User: The target is the DNA mismatch repair protein MutH from Buchnera aphidicola.

Target sequence: MCVFCEKKLFMHAIGLSGYSIREIVSSLDQPVSNSLVRNKGFVGKILELILGVNVLHGYKCIDFPSLGIELKSIPINSSGYPLEPTFICNIPLKNNSLNITWNNSYFYRKIKKILWIPIIGNRVVSFLDKIVGEAFIWTMSSVQEKILKKDWEEFMDLIIIGKVEYISSKHGQVLQVKKKCKNKHVCIKFINYNGCVKFTNPRAFYFRKSFTWSLLNLSK

Starting nanobody, numbered sequentially: QVQLVESGGGLVQAGGSLRLSCAVSGRTKRLPKFGWFRQAPGKEREFVAGINQMFRETYVADSAKGRFTISRDNAKNSVYLQMDSLKPEDTALYYCAASSKASIEGLIDEGKYDYWGQGTQVTVSS

Co-folded model of the target and the binder:
């Protein structure tokens, strides 16, 4: 793990603070395609491009998984509150997760260290006019890990016994499980609690807005 | 559209100091990259110092390292070159340049700069 590359990535991310997405797009060496501009993942992709392409003194920090850091943007309103729950990762629904523990889970790996980048602008602000806020690096505190682990275990218990469709907004203190895709044509197989093969929509883990907001406040 | 106007040049004795200024005007709100270049009579224009303010990185050519410092004042929309311990070989016409691109790799390459000032003369006497 390259500690110097992590520090450089973080300092570059802090340097984006106050720039609009329009200004960042204009500063890329390569033109941005019109199809990318219309994509909902646009802001995240632009951040990956601008942070991943700058090399000084031969250092290159474009492979976030090899650094052990996840890059996550947080859309926030002018008061600093998240606009939506924060997507973390997809959930495999096949019954092959019987030996998955917290420490070896994909979820744990995805949240082990996160570079958070707030993106300021309510829903009426066009993507290009949104403003990059001050980035921060986050790792779980002991208290946060205890809560996240408890939530994760609760959800995984339901998934393992085939009760994914019984998960509701009442489950999880800081973590949510929500449908990832709203298109009815995207269906996956799972084995329900009766042992029957059924089809359902993909699921993903999200942080509740209030939890993401608490992370933003603690970074101050 | 973007205009760069240099000032602060002049005649100075060896060992002295000068501070060059580059005033930036025009419609572009924030240009991420600025550079100072110089051209002595009969020589090619060469890189002196550059700043990528988006990533808060500066680079100074080896010939000026430790003597020259580049900085930016966003409030005044200006870029500065502080030149200390001046030598007669620093005598040249100094140009401010700017780019709309944030790439660090192009900082020293004059071909990567879109906007140029008219230059300000620095003359260092022995």
């Amino acid at each position: 793990m390259c500690v110097f590359c992590e520090k450089k990535l973080f300092m570059h991310a802090i340097g984006l603070s106050g720039y609009s997405i329009r200004e960042i797009v204009s500063s890329l060496d390569q033109p941005v395609s019109n199809s990318l501009v219309r994509n909902k993942g646009f802001v995240g992709k632009i951040l990956e491009l601008i942070l991943g392409v700058n090399v000084l003194h031969g250092y290159k920090c474009i492979d976030f998984p090899s650094l052990g850091i996840e890059l996550k943007s947080i859309p926030i309103n002018s008061s600093g509150y998240p606009l939506e729950p924060t997507f973390i990762c997809n959930i495999p629904l096949k019954n092959n997760s019987l030996n998955i523990t917290w420490n070896n889970s994909y979820f744990y790996r995805k949240i082990k260290k996160i570079l958070w980048i707030p993106i300021i602008g309510n829903r009426v602000v066009s993507f290009l006019d949104k403003i990059v806020g001050e980035a921060f690096i986050w790792t779980m505190s002991s208290v946060q890990e205890k809560i996240l682990k408890k939530d994760w275990e609760e959800f995984m218990d339901l998934i393992i016994i085939g009760k994914v469709e019984y998960i509701s907004s009442k489950h999880g203190q800081v973590l949510q499980v929500k449908k990832k895709c709203k298109n009815k044509h995207v269906c996956i197989k799972f084995i329900n609690y009766n042992g029957c093969v059924k089809f359902t929509n993909p699921r993903a883990f999200y942080f509740r807005k209030s939890f993401t907001w608490s992370l933003l406040n603690l970074s101050k | 559209q973007v205009q760069l106007v240099e000032s602060g040049g002049g005649l100075v004795q060896a060992g002295g100091s000068l501070r060059l200024s580059c005033a930036v005007s025009g419609r572009t709100k924030r240009l991420p990259k600025f550079g100072w270049f110089r051209q002595a009579p009969g020589k090619e224009r060469e890189f002196v110092a550059g700043i990528n303010q988006m990533f808060r990185e500066t680079y100074v050519a080896d010939s000026a390292k430790g003597r020259f410092t580049i900085s930016r004042d966003n409030a005044k929309n200006s870029v500065y070159l502080q030149m200390d311990s001046l030598k007669p070989e620093d005598t040249a016409l100094y140009y401010c340049a700017a780019s709309s691109k944030a790439s660090i790799e192009g900082l020293i390459d004059e071909g990567k700069y879109d906007y140029w000032g008219q230059g300000t003369q620095v003359t260092v006497s022995s």

Expert: Every structure and binding outcome here comes from computed predictions of the interface, not from measurement.

User: What do F55M and S100R do?

Expert: Together they score about level with the starting design, which remains the baseline. In CDR2, Phe55 rests against the target's His12, Leu16, Ile50 and Asn54, while the slimmer Met keeps only His12 and Ile50. Position 100 just grazes the target either way. The binder's Arg56 gains helix contacts, perhaps offsetting the losses.

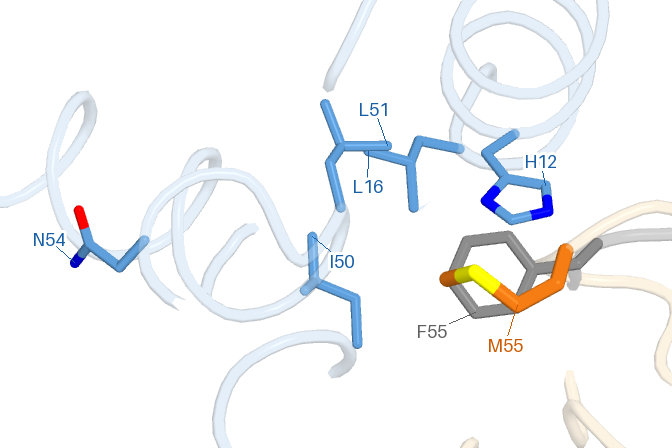
F55M near target His12, Leu16 and Ile50, with the old side chain gray, the new one orange and target residues blue. In every panel, a dashed line is a polar contact in that particular model; the text goes by what most predictions agree on, which may be fewer bonds.

User: How about K33R with I104N?

Expert: This pair is predicted to stabilize the complex and becomes the baseline. In CDR3, the smaller, polar Asn104 keeps the backbone hydrogen bond to the target's Asn54 but loses Ile's contact with Leu56. The binder's Ala102 gains a backbone bond to that same asparagine. Position 33 in CDR1 has no lasting contact before or after, and neither substitution can be credited alone.

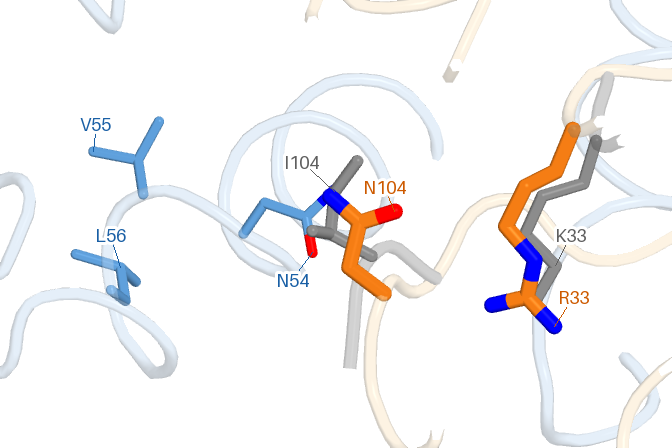
I104N and K33R, with target Asn54, Val55 and Leu56.

User: And R56Y with A102L?

Expert: The variant scores far below the baseline, with no reliable binding pose. Arg56 lies against the target's Ile14, and Ala102 hydrogen-bonds through its backbone to the target's Ser27 and Asn54. A bulky Leu might prevent that close approach, though Tyr56 could also be responsible.

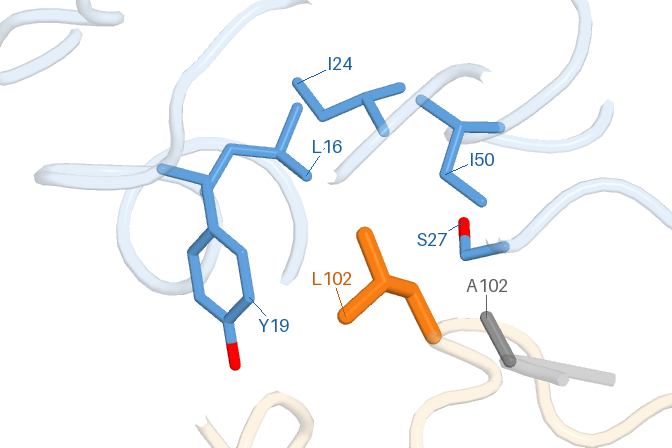
A102L beside target Ile24, Ser27 and Ile50.

User: What happens with R30G and E57M?

Expert: They are computed to be highly unfavorable, and the binder's placement becomes uncertain. In the baseline, Arg30 forms a salt bridge with the target's Glu23 and touches Gly18 and Tyr19. Glu57 pairs with the target's Lys8 and hydrogen-bonds to His12. Neither replacement is charged, so losing either ion pair, or both, may be the cause.

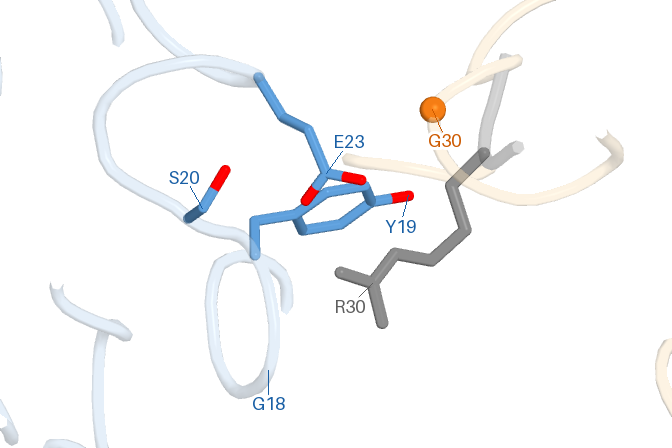
R30G near target Gly18, Tyr19 and Glu23.

User: What about R30K and P32L?

Expert: This variant is superior by the score, and both substitutions carry forward. Pro32 only brushes the target's Tyr19, whereas Leu settles against it, a natural pairing of hydrophobic side chain and aromatic ring. Lys30 gives up Arg's salt bridge and hydrogen bond here, but the binder's Arg33 now pairs with the target's Asp29. These new CDR1 contacts plausibly outweigh the losses.

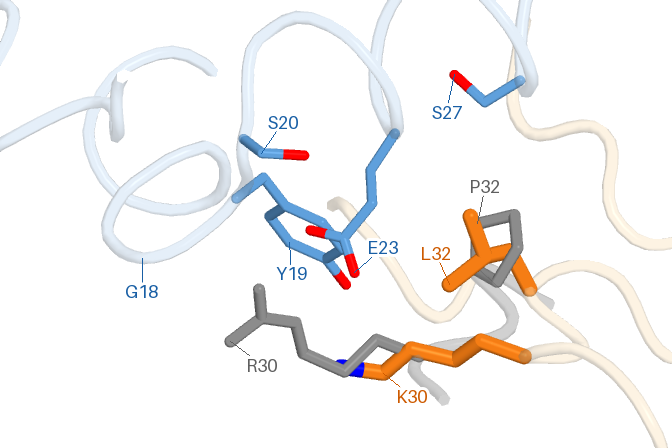
R30K and P32L with target Tyr19, Glu23 and Ser27.

User: How do L32T and F55W fare?

Expert: They are predicted to destabilize the complex severely, leaving no trustworthy pose. Thr offers less nonpolar surface than Leu32 for the target's Tyr19. Trp may be too large for Phe55's place among the target's His12, Leu16 and Ile50. Either could explain the drop.

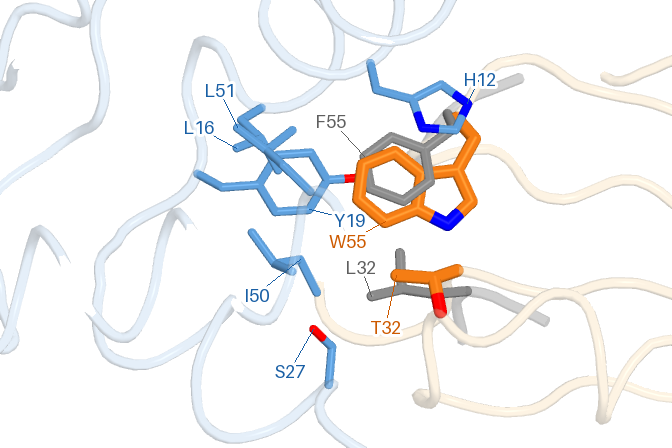
F55W and L32T with target His12, Leu16, Tyr19 and Ile50.

User: And F55A with A102L?

Expert: This combination is far inferior by the score and yields no dependable pose. Ala removes the ring that Phe55 sets against the target's helices, while Leu replaces the small residue whose backbone bonds to the target's Ser27. Both variants containing Leu102 fare badly, which casts suspicion on it without isolating it.

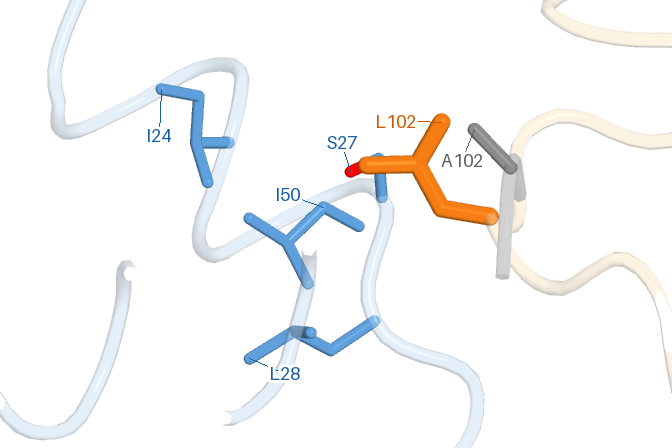
A102L laid onto the earlier design's pose, near target Ile24, Ser27, Leu28 and Ile50.

User: What does M54R do alone?

Expert: It is predicted to be very damaging, and no convincing pose emerges. Met54 in CDR2 nestles among the target's Leu16, Tyr19, Ile24 and Ile50. Arg would bring a charge into this largely hydrophobic pocket, probably at a high cost in lost hydration.

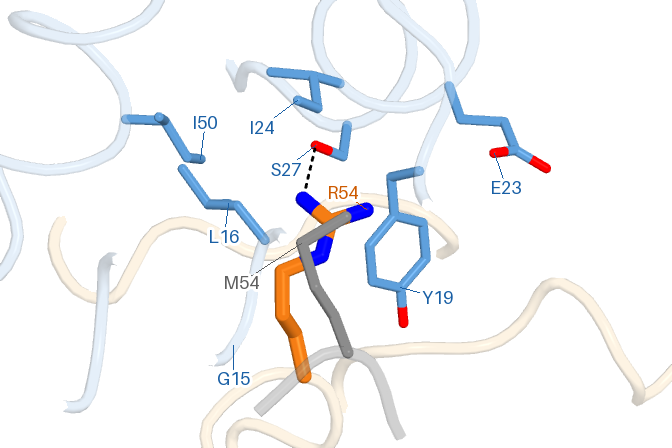
M54R among target Leu16, Tyr19, Ile24 and Ile50.

User: What about M54F with K101R?

Expert: The pair scores far below the baseline, with the binding mode unresolved. Phe is hydrophobic, but its rigid ring may not fit where flexible Met does. Lys101 in CDR3 hydrogen-bonds to the backbone of the target's Ser26 and lies along Ser27 and Asp29, where Arg's broader tip might sit poorly. The two effects cannot be separated.

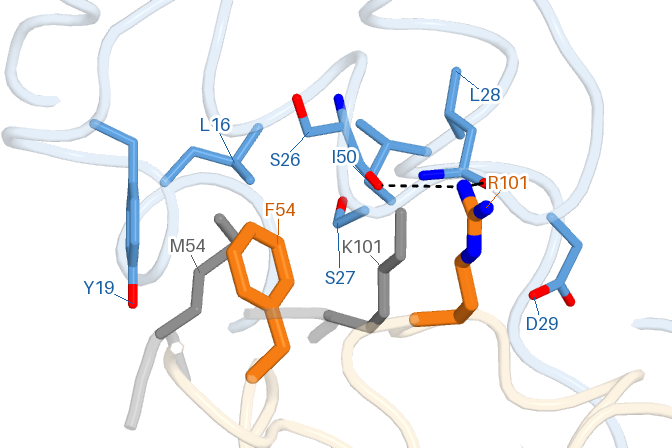
M54F and K101R with target Leu16, Tyr19, Ser26, Asp29 and Ile50.

User: And R33L with K101N?

Expert: These are computed to be strongly unfavorable, again without a credible pose. Leu cannot reproduce Arg33's salt bridge to the target's Asp29, and the shorter Asn may not reach Ser26 as Lys101 does. Removing both positive charges near that aspartate is a plausible explanation.

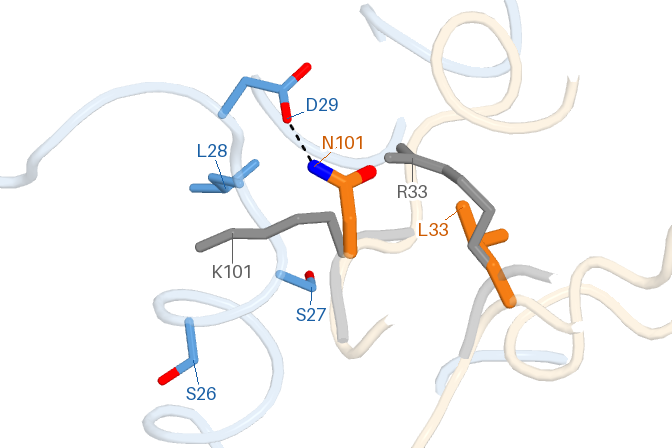
K101N and R33L near target Ser26, Ser27, Leu28 and Asp29.

User: How does N104R compare?

Expert: It is inferior to the baseline by the score. Asn104 only skims the target's His12 at this stage, while Arg presses against it. The contacts do not explain the decline, but they show that more contact need not mean better predicted binding.

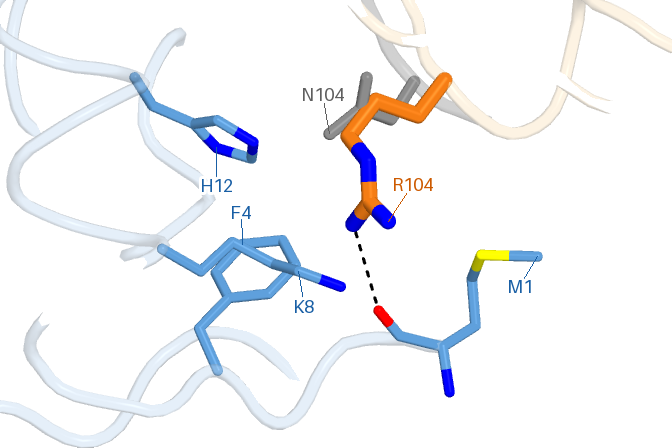
N104R near target Phe4, Lys8 and His12.

User: What about F55L?

Expert: It is predicted to be highly advantageous and becomes the baseline. Leu keeps Phe's contacts with the target's His12 and Leu16 but lets go of Ile50. Around it, Met54 reaches the target's Ser27, Arg56 meets Gly15, and Glu57 gains a hydrogen bond to His57 while losing some packing on His12. The compact, branched side chain may let CDR2 seat better. Size alone seems insufficient, since the earlier Met variant, which also carries S100R, shows no gain.

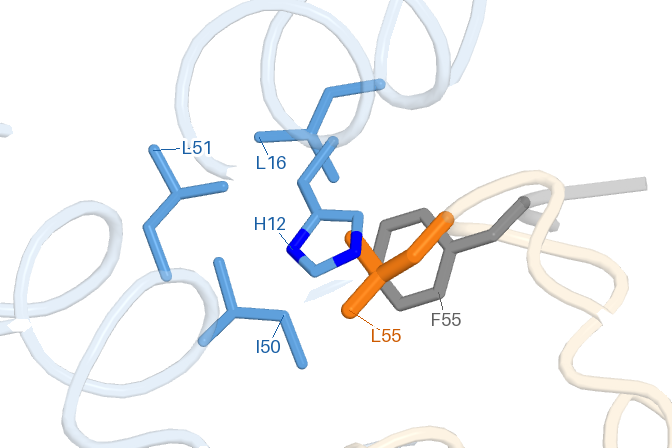
F55L beside target His12, Leu16 and Ile50.

User: What does E105G do?

Expert: It is predicted to be tolerated, with no clear gain, so the baseline stands. Glu105 in CDR3 makes only glancing contact with the target's Val53 and Val55, and Gly only with Val55. The binder's Ser103 and Asn104 gain hydrogen bonds to the target's backbone, while Leu32 loses its contact with Tyr19 and Glu57 its bond to His57. These shifts appear to balance.

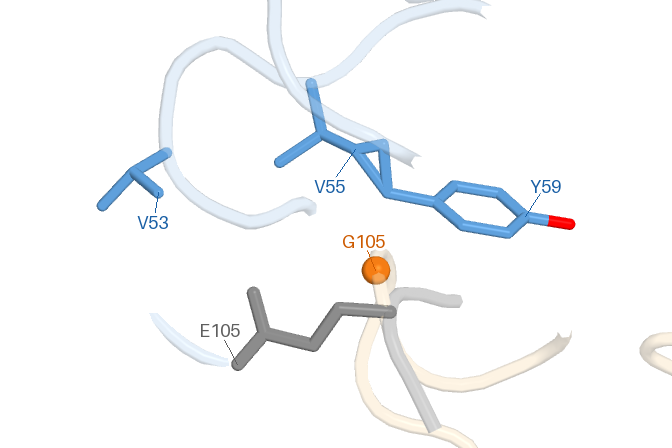
E105G near target Val53 and Val55.

User: And E105G together with Q53E?

Expert: The score is essentially unchanged, and neither substitution is kept. The binder's position 53 sits at the fringe of the target's Tyr19 as either Gln or Glu, and Gly105 just brushes Asn54. Hydrogen bonds are traded elsewhere, but both edited side chains seem peripheral.

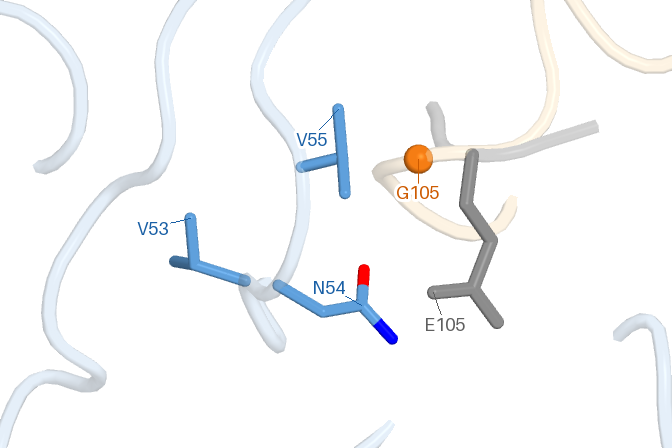
E105G beside target Val53, Asn54 and Val55.

User: How about K101T with G106K?

Expert: This variant is predicted to destabilize the complex greatly. Thr101 still touches the target's Ser27 and hydrogen-bonds to Asp29, but it loses Lys's bonds to the backbone of Ser26 and Leu28. Lys106 makes no lasting contact, where Gly grazes Asp29, and the binder's Tyr59 and Asn104 slip off the target's Leu56. Losing Lys101's reach may matter, as may losing glycine's flexibility.

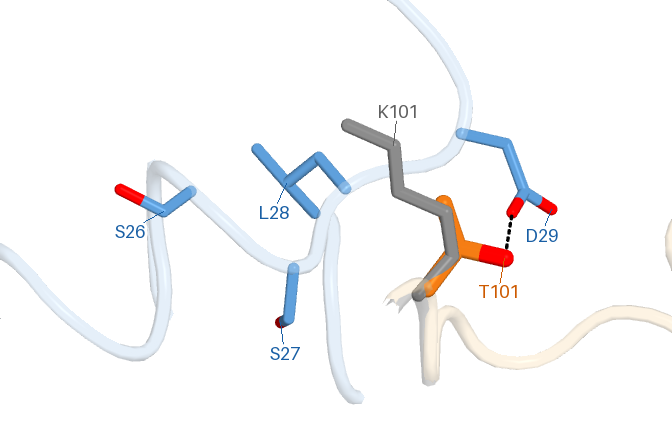
K101T with target Ser26, Ser27, Leu28 and Asp29.

User: Which design is best overall, and what does this target want?

Expert: The best carries R30K, P32L, K33R, F55L and I104N. It scores far above the start, with a confidently predicted interface.

Final sequence: QVQLVESGGGLVQAGGSLRLSCAVSGRTKKLLRFGWFRQAPGKEREFVAGINQMLRETYVADSAKGRFTISRDNAKNSVYLQMDSLKPEDTALYYCAASSKASNEGLIDEGKYDYWGQGTQVTVSS

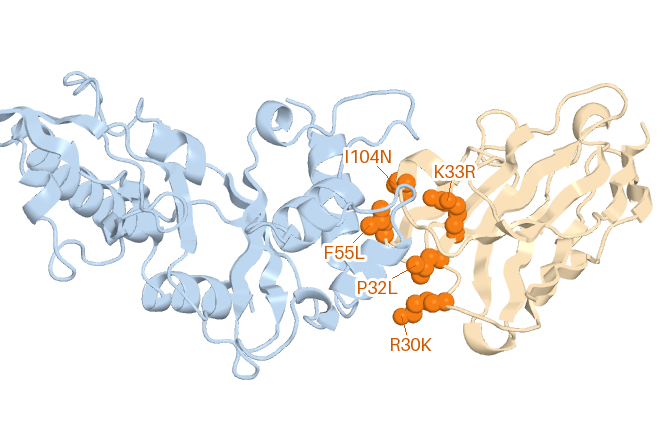
The whole final complex, with the target pale blue, the binder pale orange and side chains that differ from the start as orange spheres.

The predictions favor a hydrophobic center of moderate bulk. Met54 fills the pocket lined by the target's Leu16, Tyr19, Ile24 and Ile50, Leu55 meets His12 and Leu16, and Leu32 covers Tyr19. The binder's Tyr59, Leu107 and Ile108 gather around the target's Leu56.

Around that center, they favor complementary charges. In the final model, the binder's Lys30, Arg33 and Glu57 pair with the target's Glu23, Asp29 and Lys8, respectively. In CDR3, a long Lys101 and a small Ala102 bond to the target's backbone from Ser26 to Leu28, while polar Ser103 and Asn104 bond to Asp29 and His12.

The clearest things to avoid are Arg at binder position 54 and, less severely, at 104. Paired substitutions also caution against Phe54, Trp or Ala at 55, Leu102, replacing Lys101 and removing the salt-bridging charges. Binder positions 53, 100 and 105 appear more forgiving in the variants tried.